Antibody side chains against a PIN family toxin

The target is a putative toxin-antitoxin system toxin component of the PIN family, from unclassified Candidatus Altiarchaeales, possibly a single domain: MKIVADTNTLISAFGWEGNEYQLIEKCLLGEVTMVLSLNILKEFKDVAKRPKFGFGDEDIDEFIDALIRICVVVQPEKKLEVSRDPKDNIILECAISGNVDYIVSGDGDLLDLEEYDGIGIVNAKEVLELIEKE

The starting binder is an antibody Fv: VH: EVQLVESGGGLVQPGGSLRLSCAASEFTGEWYRESWVRQAPGKGLEWVSVIYQFNQIHYADSVKGRFTISRDSSKNTLYLQMNSLRAEDTAVYYCARYVVLEHTTYWGQGTLVTVSS VL: DIQMTQPPSPLFASVGDRVTITCRASQSIRKNLAWYQQKPGKAPKLLIYKASNLKSGVPSRFSGSGSETEFTLTISSLQPDDFATYYCQQLADPPYTFGQGTKVEIK

Modelled complex:
């Protein structure tokens, strides 16, 4: 099973222990393959540095280094305009380039699509249930 | 095999402070979380606090604002600073380390904290 | 907070008995449950992780089952070394609460 996670899922995994953090541990254990792009990692870093979160710069960089080590990084060549939000299109581009089974997001706009090009759109709880059933 | 050794327990008056330490005998590799768990005499286990790989911290409501978990990775040591101690904090305090790749929790043998006049 | 409920102590049993200890979560924890054995004056010892996986070195007479909200620890043939208190712990969401424990005592 291959997945891509949106930026808010990665922020939740980094900052709060819940389904999103457990999903990263599943990736570490090899129970699921997470695909990322440099654009996703750049957006994560920019969002994580926002003062409202209070995250330390060293901790952010350690998490990014961990993600690079445990995930598959792709370079999408085609730009998409499926969503009005360019950040959503970055996730879709990565998902298609990585040939993933699921996009993991808590964003209502993405979840309302339910799927794109045969790729399911689910939240972290739902994908953990799918991984644990295998 | 990792050994965890707690220290710093003792007798303290209500309102006092103690700092517990938990030294690990060796590095357990990447990706672990560390916890304090306590057990009042004759009672069950009570989770107290956790610190995660990327320094996210949680506390039980009963200790929030009074206790502070921390660690020094260079010393392979976990700490619990306990302030404003109450009689109900009397317990054996265990440290525990969950190592993700090993699917294993290592436990120390505990240190006794007694809060009494 | 997720509450974990175990049967009241003590549970009386004889050597050779099949012993079953249940644990109920107040909400779904999927398979994020651990079982521990504790003897007086000793630290807890992990028996089962992720509801059903036997930790290396634990005797095969121990097994775990269940998911979501209902979980079971089974000792297929009780041995003298198995008289102890058994705790379940949920590891889905902090606070990582324990059940109140089930003490297995000689009948």
């Amino acid at each position: 099973m291959k997945i891509v996670a949106d930026t808010n899922t990665l922020i939740s995994a980094f900052g709060w222990e819940g389904n999103e953090y457990q999903l990263i541990e599943k990736c570490l254990l090899g129970e699921v393959t997470m695909v990322l792009s440099l654009n996703i990692l750049k957006e994560f870093k920019d969002v994580a540095k926002r003062p409202k979160f209070g995250f330390g710069d060293e901790d952010i960089d350690e998490f990014i280094d961990a993600l690079i080590r445990i995930c598959v990084v792709v370079q999408p060549e085609k730009k998409l305009e499926v969503s009005r939000d360019p950040k959503d299109n970055i996730i879709l581009e990565c998902a298609i380039s990585g040939n993933v089974d699921y996009i993991v997001s808590g964003d209502g706009d993405l979840l309302d699509l339910e799927e794109y090009d045969g790729i399911g759109i689910v939240n972290a709880k739902e994908v953990l249930e799918l991984i644990e059933k295998e | 095999e990792v050994q965890l050794v707690e220290s710093g327990g003792g007798l303290v008056q209500p309102g006092g402070s103690l700092r517990l330490s938990c030294a690990a005998s060796e590095f357990t590799g990447e990706w672990y979380r560390e916890s304090w768990v306590r057990q009042a005499p004759g009672k069950g286990l009570e989770w107290v606090s956790v610190i995660y790989q990327f320094n996210q911290i949680h506390y039980a409501d009963s200790v929030k604002g009074r206790f502070t978990i921390s660690r020094d990775s260079s010393k392979n040591t976990l700490y619990l600073q306990m302030n404003s101690l109450r009689a109900e904090d009397t317990a054996v305090y265990y440290c525990a380390r969950y190592v993700v790749l090993e699917h294993t929790t290592y436990w120390g043998q505990g240190t006794l904290v007694t809060v009494s006049s | 907070d997720i509450q974990m409920t175990q049967p009241p102590s003590p549970l009386f049993a004889s050597v050779g008995d099949r012993v079953t200890i249940t644990c109920r979560a107040s909400q779904s924890i999927r398979k994020n449950l651990a079982w521990y054995q504790q003897k007086p004056g000793k630290a807890p010892k992990l028996l089962i992780y992720k509801a059903s996986n036997l930790k290396s070195g634990v005797p095969s007479r121990f097994s775990g089952s269940g998911s979501e909200t209902e979980f079971t620890l089974t000792i297929s043939s009780l041995q003298p070394d198995d008289f102890a208190t058994y705790y379940c712990q949920q590891l889905a969401d902090p606070p990582y609460t324990f059940g109140q424990g089930t003490k297995v005592e000689i009948k």

The site is largely helical. Heavy W31 lies against target I24, L28, A66 and I70, and heavy F54 against target F14, E62 and F63. The light chain reaches target Q22 and E132. Residues are numbered sequentially along each chain, not by an antibody scheme. All structures and outcomes here are computed, and none has been tested experimentally.

What do heavy Y52N and light Y96F do to the starting design?

Prediction: The variant outperforms it in silico and becomes the current lead. Heavy Y52 packed against target E17 and Y21, whereas the smaller asparagine hydrogen-bonds to both. Light 96, without its hydroxyl, goes from grazing target E17 to packing against it. Either swap could explain the gain.

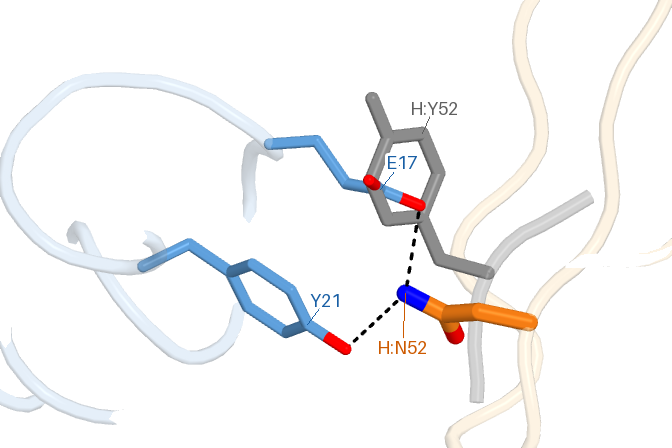
Heavy Y52N beside target E17 and Y21, with the old side chain gray, the new one orange and target residues blue. Here and below, any dashes link polar atoms that lie close in one sampled model; the text follows the consensus of the predictions, so the two can differ.

How do heavy R33Y and Q56R fare?

Prediction: They underperform badly, yielding no reliable pose. Heavy R33 formed salt bridges with target E17 and E25, which tyrosine cannot make. Heavy Q56 hydrogen-bonded to the backbone of target A13 and F14. This lead may depend on those polar contacts.

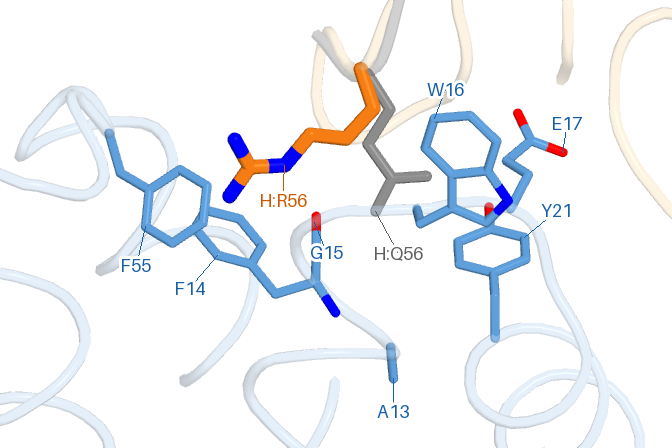
Heavy Q56R laid onto the earlier pose, near target A13 to E17, Y21 and F55.

What about heavy F54I with light R30K?

Prediction: This pair falls far behind, and its placement is uncertain. Heavy F54 rested against target Y21, E62, F63 and A66. Light R30 hydrogen-bonded to target N19 and Q22 and paired with E132. Isoleucine lacks the flat ring, and lysine keeps the charge with fewer hydrogen-bonding options, so either could be responsible.

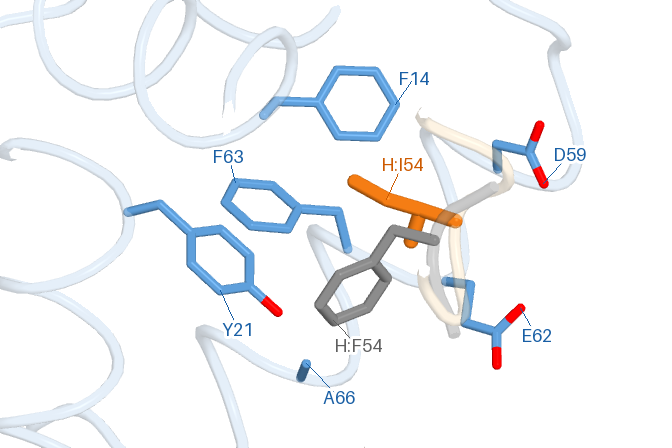
Heavy F54I laid onto the earlier pose, near target F14, Y21, D59, E62, F63 and A66.

What follows from light R30N and F96L?

Prediction: The variant underperforms by a wide margin. Short, neutral asparagine loses the arginine's hydrogen bonds and its salt bridge with target E132. Leucine only brushes target E17, where phenylalanine packed. Both side chains seem to lack reach.

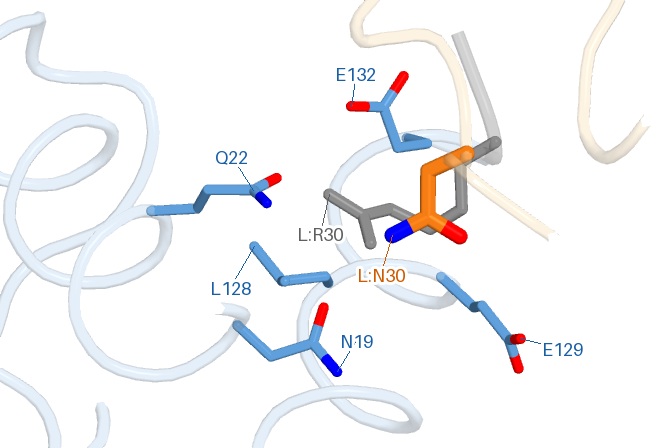
Light R30N near target N19, Q22, L128, E129 and E132.

How do heavy H58K and V100I compare?

Prediction: They outperform the current lead and are carried forward. Heavy 58 packs against target W16 as either histidine or lysine. In CDR-H3, isoleucine keeps valine's contacts with target L28 and L29 and also reaches E25. Its extra carbon plausibly fills the surface better, though the lysine may contribute too.

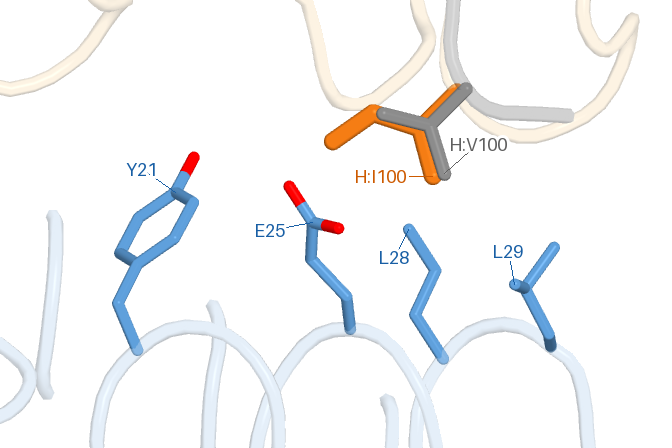
Heavy V100I beside target Y21, E25, L28 and L29.

What happens with heavy Q56R and I57T?

Prediction: The variant roughly matches the current lead, which stays. Arginine preserves glutamine's packing against target F14, W16 and F55 and adds a salt bridge with D59. Heavy 57 only skims target W16 before and after. The contacts do not explain why the new bridge brings no net gain.

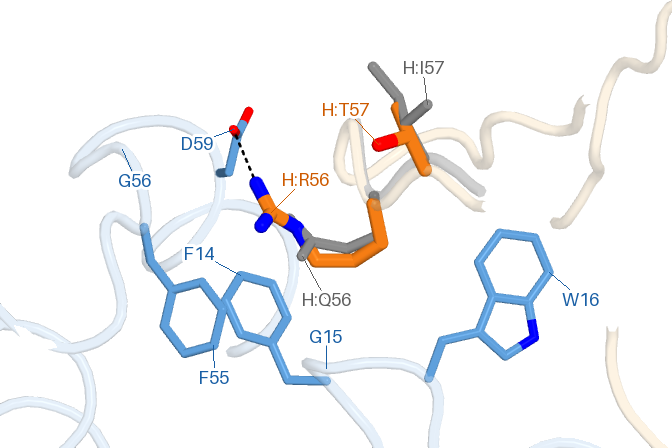
Heavy Q56R and I57T near target F14, G15, W16, F55, G56 and D59.

Where do heavy I100M and light F96Y leave the design?

Prediction: It underperforms sharply. Methionine touches the same target residues as isoleucine but is more flexible. Light 96 trades packing on target W16 for a hydrogen bond to E17, while light N32 loses its bond to target Q22. The new hydrogen bond apparently does not compensate.

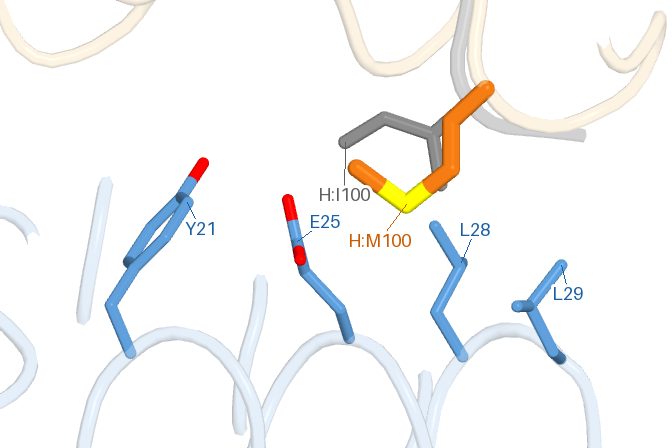
Heavy I100M beside target Y21, E25, L28 and L29.

What is the effect of heavy V50I and F54A?

Prediction: The result is far poorer, with no dependable pose. Heavy V50 sat against target W16, where isoleucine adds bulk. Alanine removes the ring that covered target F14, E62, F63 and A66. Crowding or lost hydrophobic packing could account for the drop.

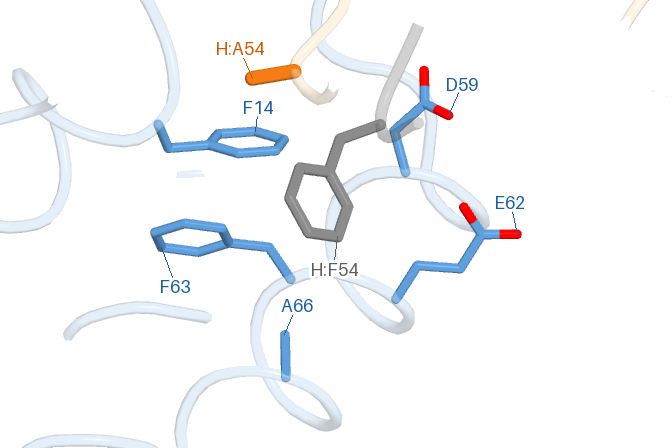
Heavy F54A near target F14, D59, E62, F63 and A66.

And heavy F54Y with light F96S?

Prediction: These also underperform heavily. Tyrosine retains target F14, E62 and F63 but loses A66. Serine makes no lasting target contact, giving up the packing on W16. Both swaps put a hydroxyl where a nonpolar ring seems better suited.

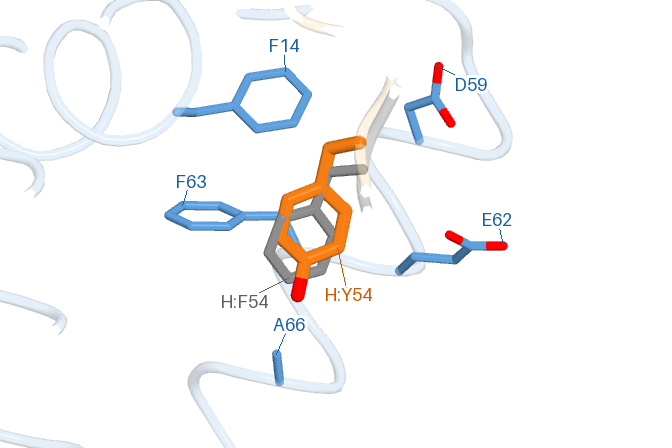
Heavy F54Y near target F14, D59, E62, F63 and A66.

How do heavy R33Y and Q56R fare on a lead that now carries heavy K58 and I100?

Prediction: This time they outperform it, and the variant becomes the current lead. Tyrosine gives up the salt bridge with target E25 but still packs on W16. Heavy R56 keeps the packing on target F14, W16 and F55 and pairs with D59.

Before these swaps, heavy R33 had already lost its bridge to target E17, and heavy Q56 its backbone bonds, so there was probably less to sacrifice. The same pair can give opposite outcomes in different backgrounds.

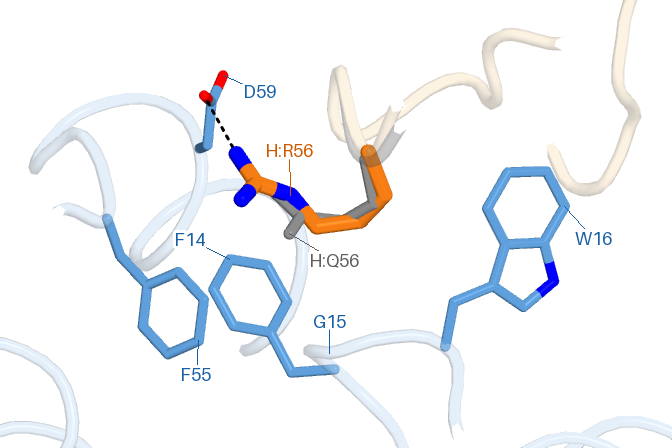
Heavy Q56R beside target F14, G15, W16, F55 and D59.

What comes of heavy E30Q and I100W?

Prediction: The variant drops far below the current lead. Glutamine reduces the salt bridge with target R69 to a hydrogen bond. Tryptophan gains target Y21 and I24 but loses L29. The missing charge, the bulky ring or both may be costly.

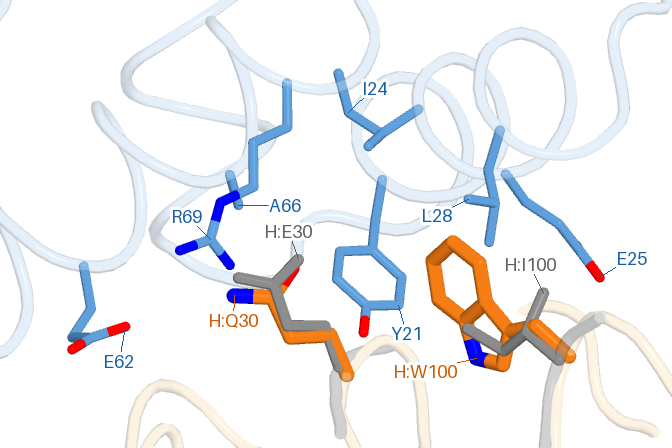
Heavy I100W and E30Q near target Y21, I24, E25, L28, E62, A66 and R69.

How does the design respond to light A92V and P94M?

Prediction: It underperforms greatly and finds no trustworthy pose. In CDR-L3, light A92 bonded through its backbone to target Q22, and light P94 packed on target W16. Adding a branch and removing proline's rigidity may reshape this loop.

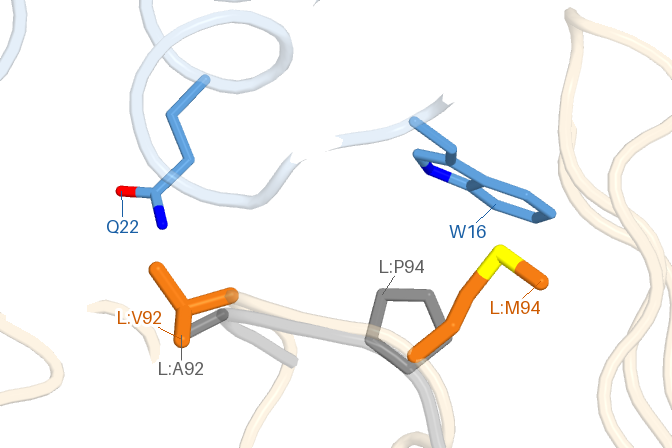
Light A92V and P94M laid onto the earlier pose, near target W16 and Q22.

What do heavy E30F and light F96W bring?

Prediction: They bring a steep decline, with the pose unresolved. Phenylalanine cannot replace heavy E30's salt bridge with target R69, and tryptophan may be too large for light F96's place against target W16.

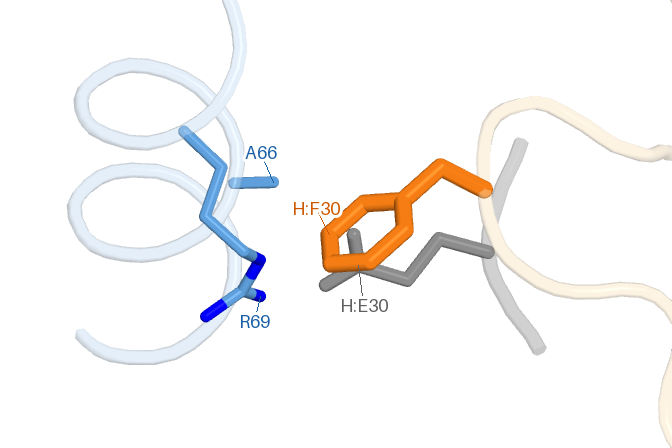
Heavy E30F laid onto the earlier pose, near target A66 and R69.

What about heavy I51L with light D93N?

Prediction: The variant underperforms markedly, and the binder shifts. Heavy 51 loses its faint contact with target W16. Light D93 packed on target G18 and bonded to its backbone, whereas asparagine only grazes target K26 and L29. Heavy Y33 and V50 also leave target W16. Even conservative swaps can apparently unseat the interface.

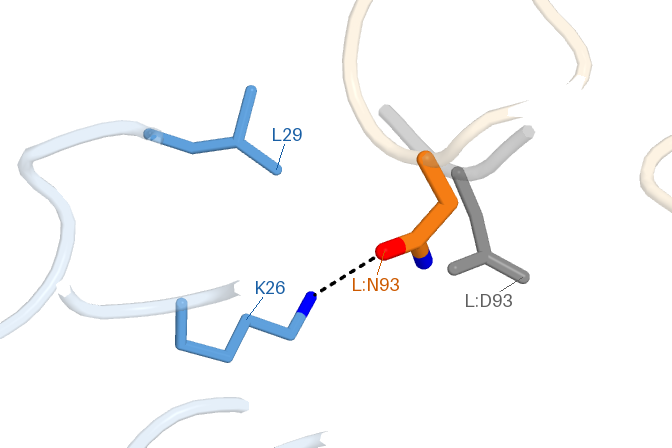
Light D93N near target K26 and L29, with the old binder laid onto the new pose.

The best design overall carries heavy R33Y, Y52N, Q56R, H58K and V100I, plus light Y96F. It far outperforms the start in silico and has a confidently predicted interface: VH: EVQLVESGGGLVQPGGSLRLSCAASEFTGEWYYESWVRQAPGKGLEWVSVINQFNRIKYADSVKGRFTISRDSSKNTLYLQMNSLRAEDTAVYYCARYVILEHTTYWGQGTLVTVSS VL: DIQMTQPPSPLFASVGDRVTITCRASQSIRKNLAWYQQKPGKAPKLLIYKASNLKSGVPSRFSGSGSETEFTLTISSLQPDDFATYYCQQLADPPFTFGQGTKVEIK

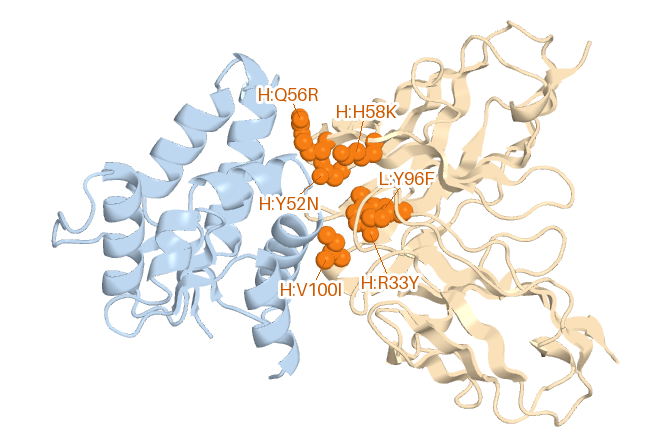
The whole final complex, with the target pale blue, the binder pale orange and side chains that differ from the start as orange spheres.

The predictions favor close packing around target W16, supplied by heavy Y33, V50, N52 and R56 and light P94 and F96. They favor phenylalanine at heavy 54 against target F14 and F63, and a medium, branched side chain at heavy 100 against target L28 and L29. Heavy W31 covers the neighboring hydrophobic patch, though it was never varied.

Around this core, the preferred design matches charges: heavy E30 with target R69, heavy R56 with target D59, light R30 with target E132 and light K50 with target E25. Light N32 and the backbone of light A92 hold target Q22, while light D93 holds target G18.

The predictions argue against replacing the phenylalanines at heavy 54 and light 96, neutralizing heavy E30, shortening light R30, enlarging heavy I100 or disturbing light 92 to 94. Since every swap came with a partner, these preferences are inferences, and they may change as the surrounding residues do.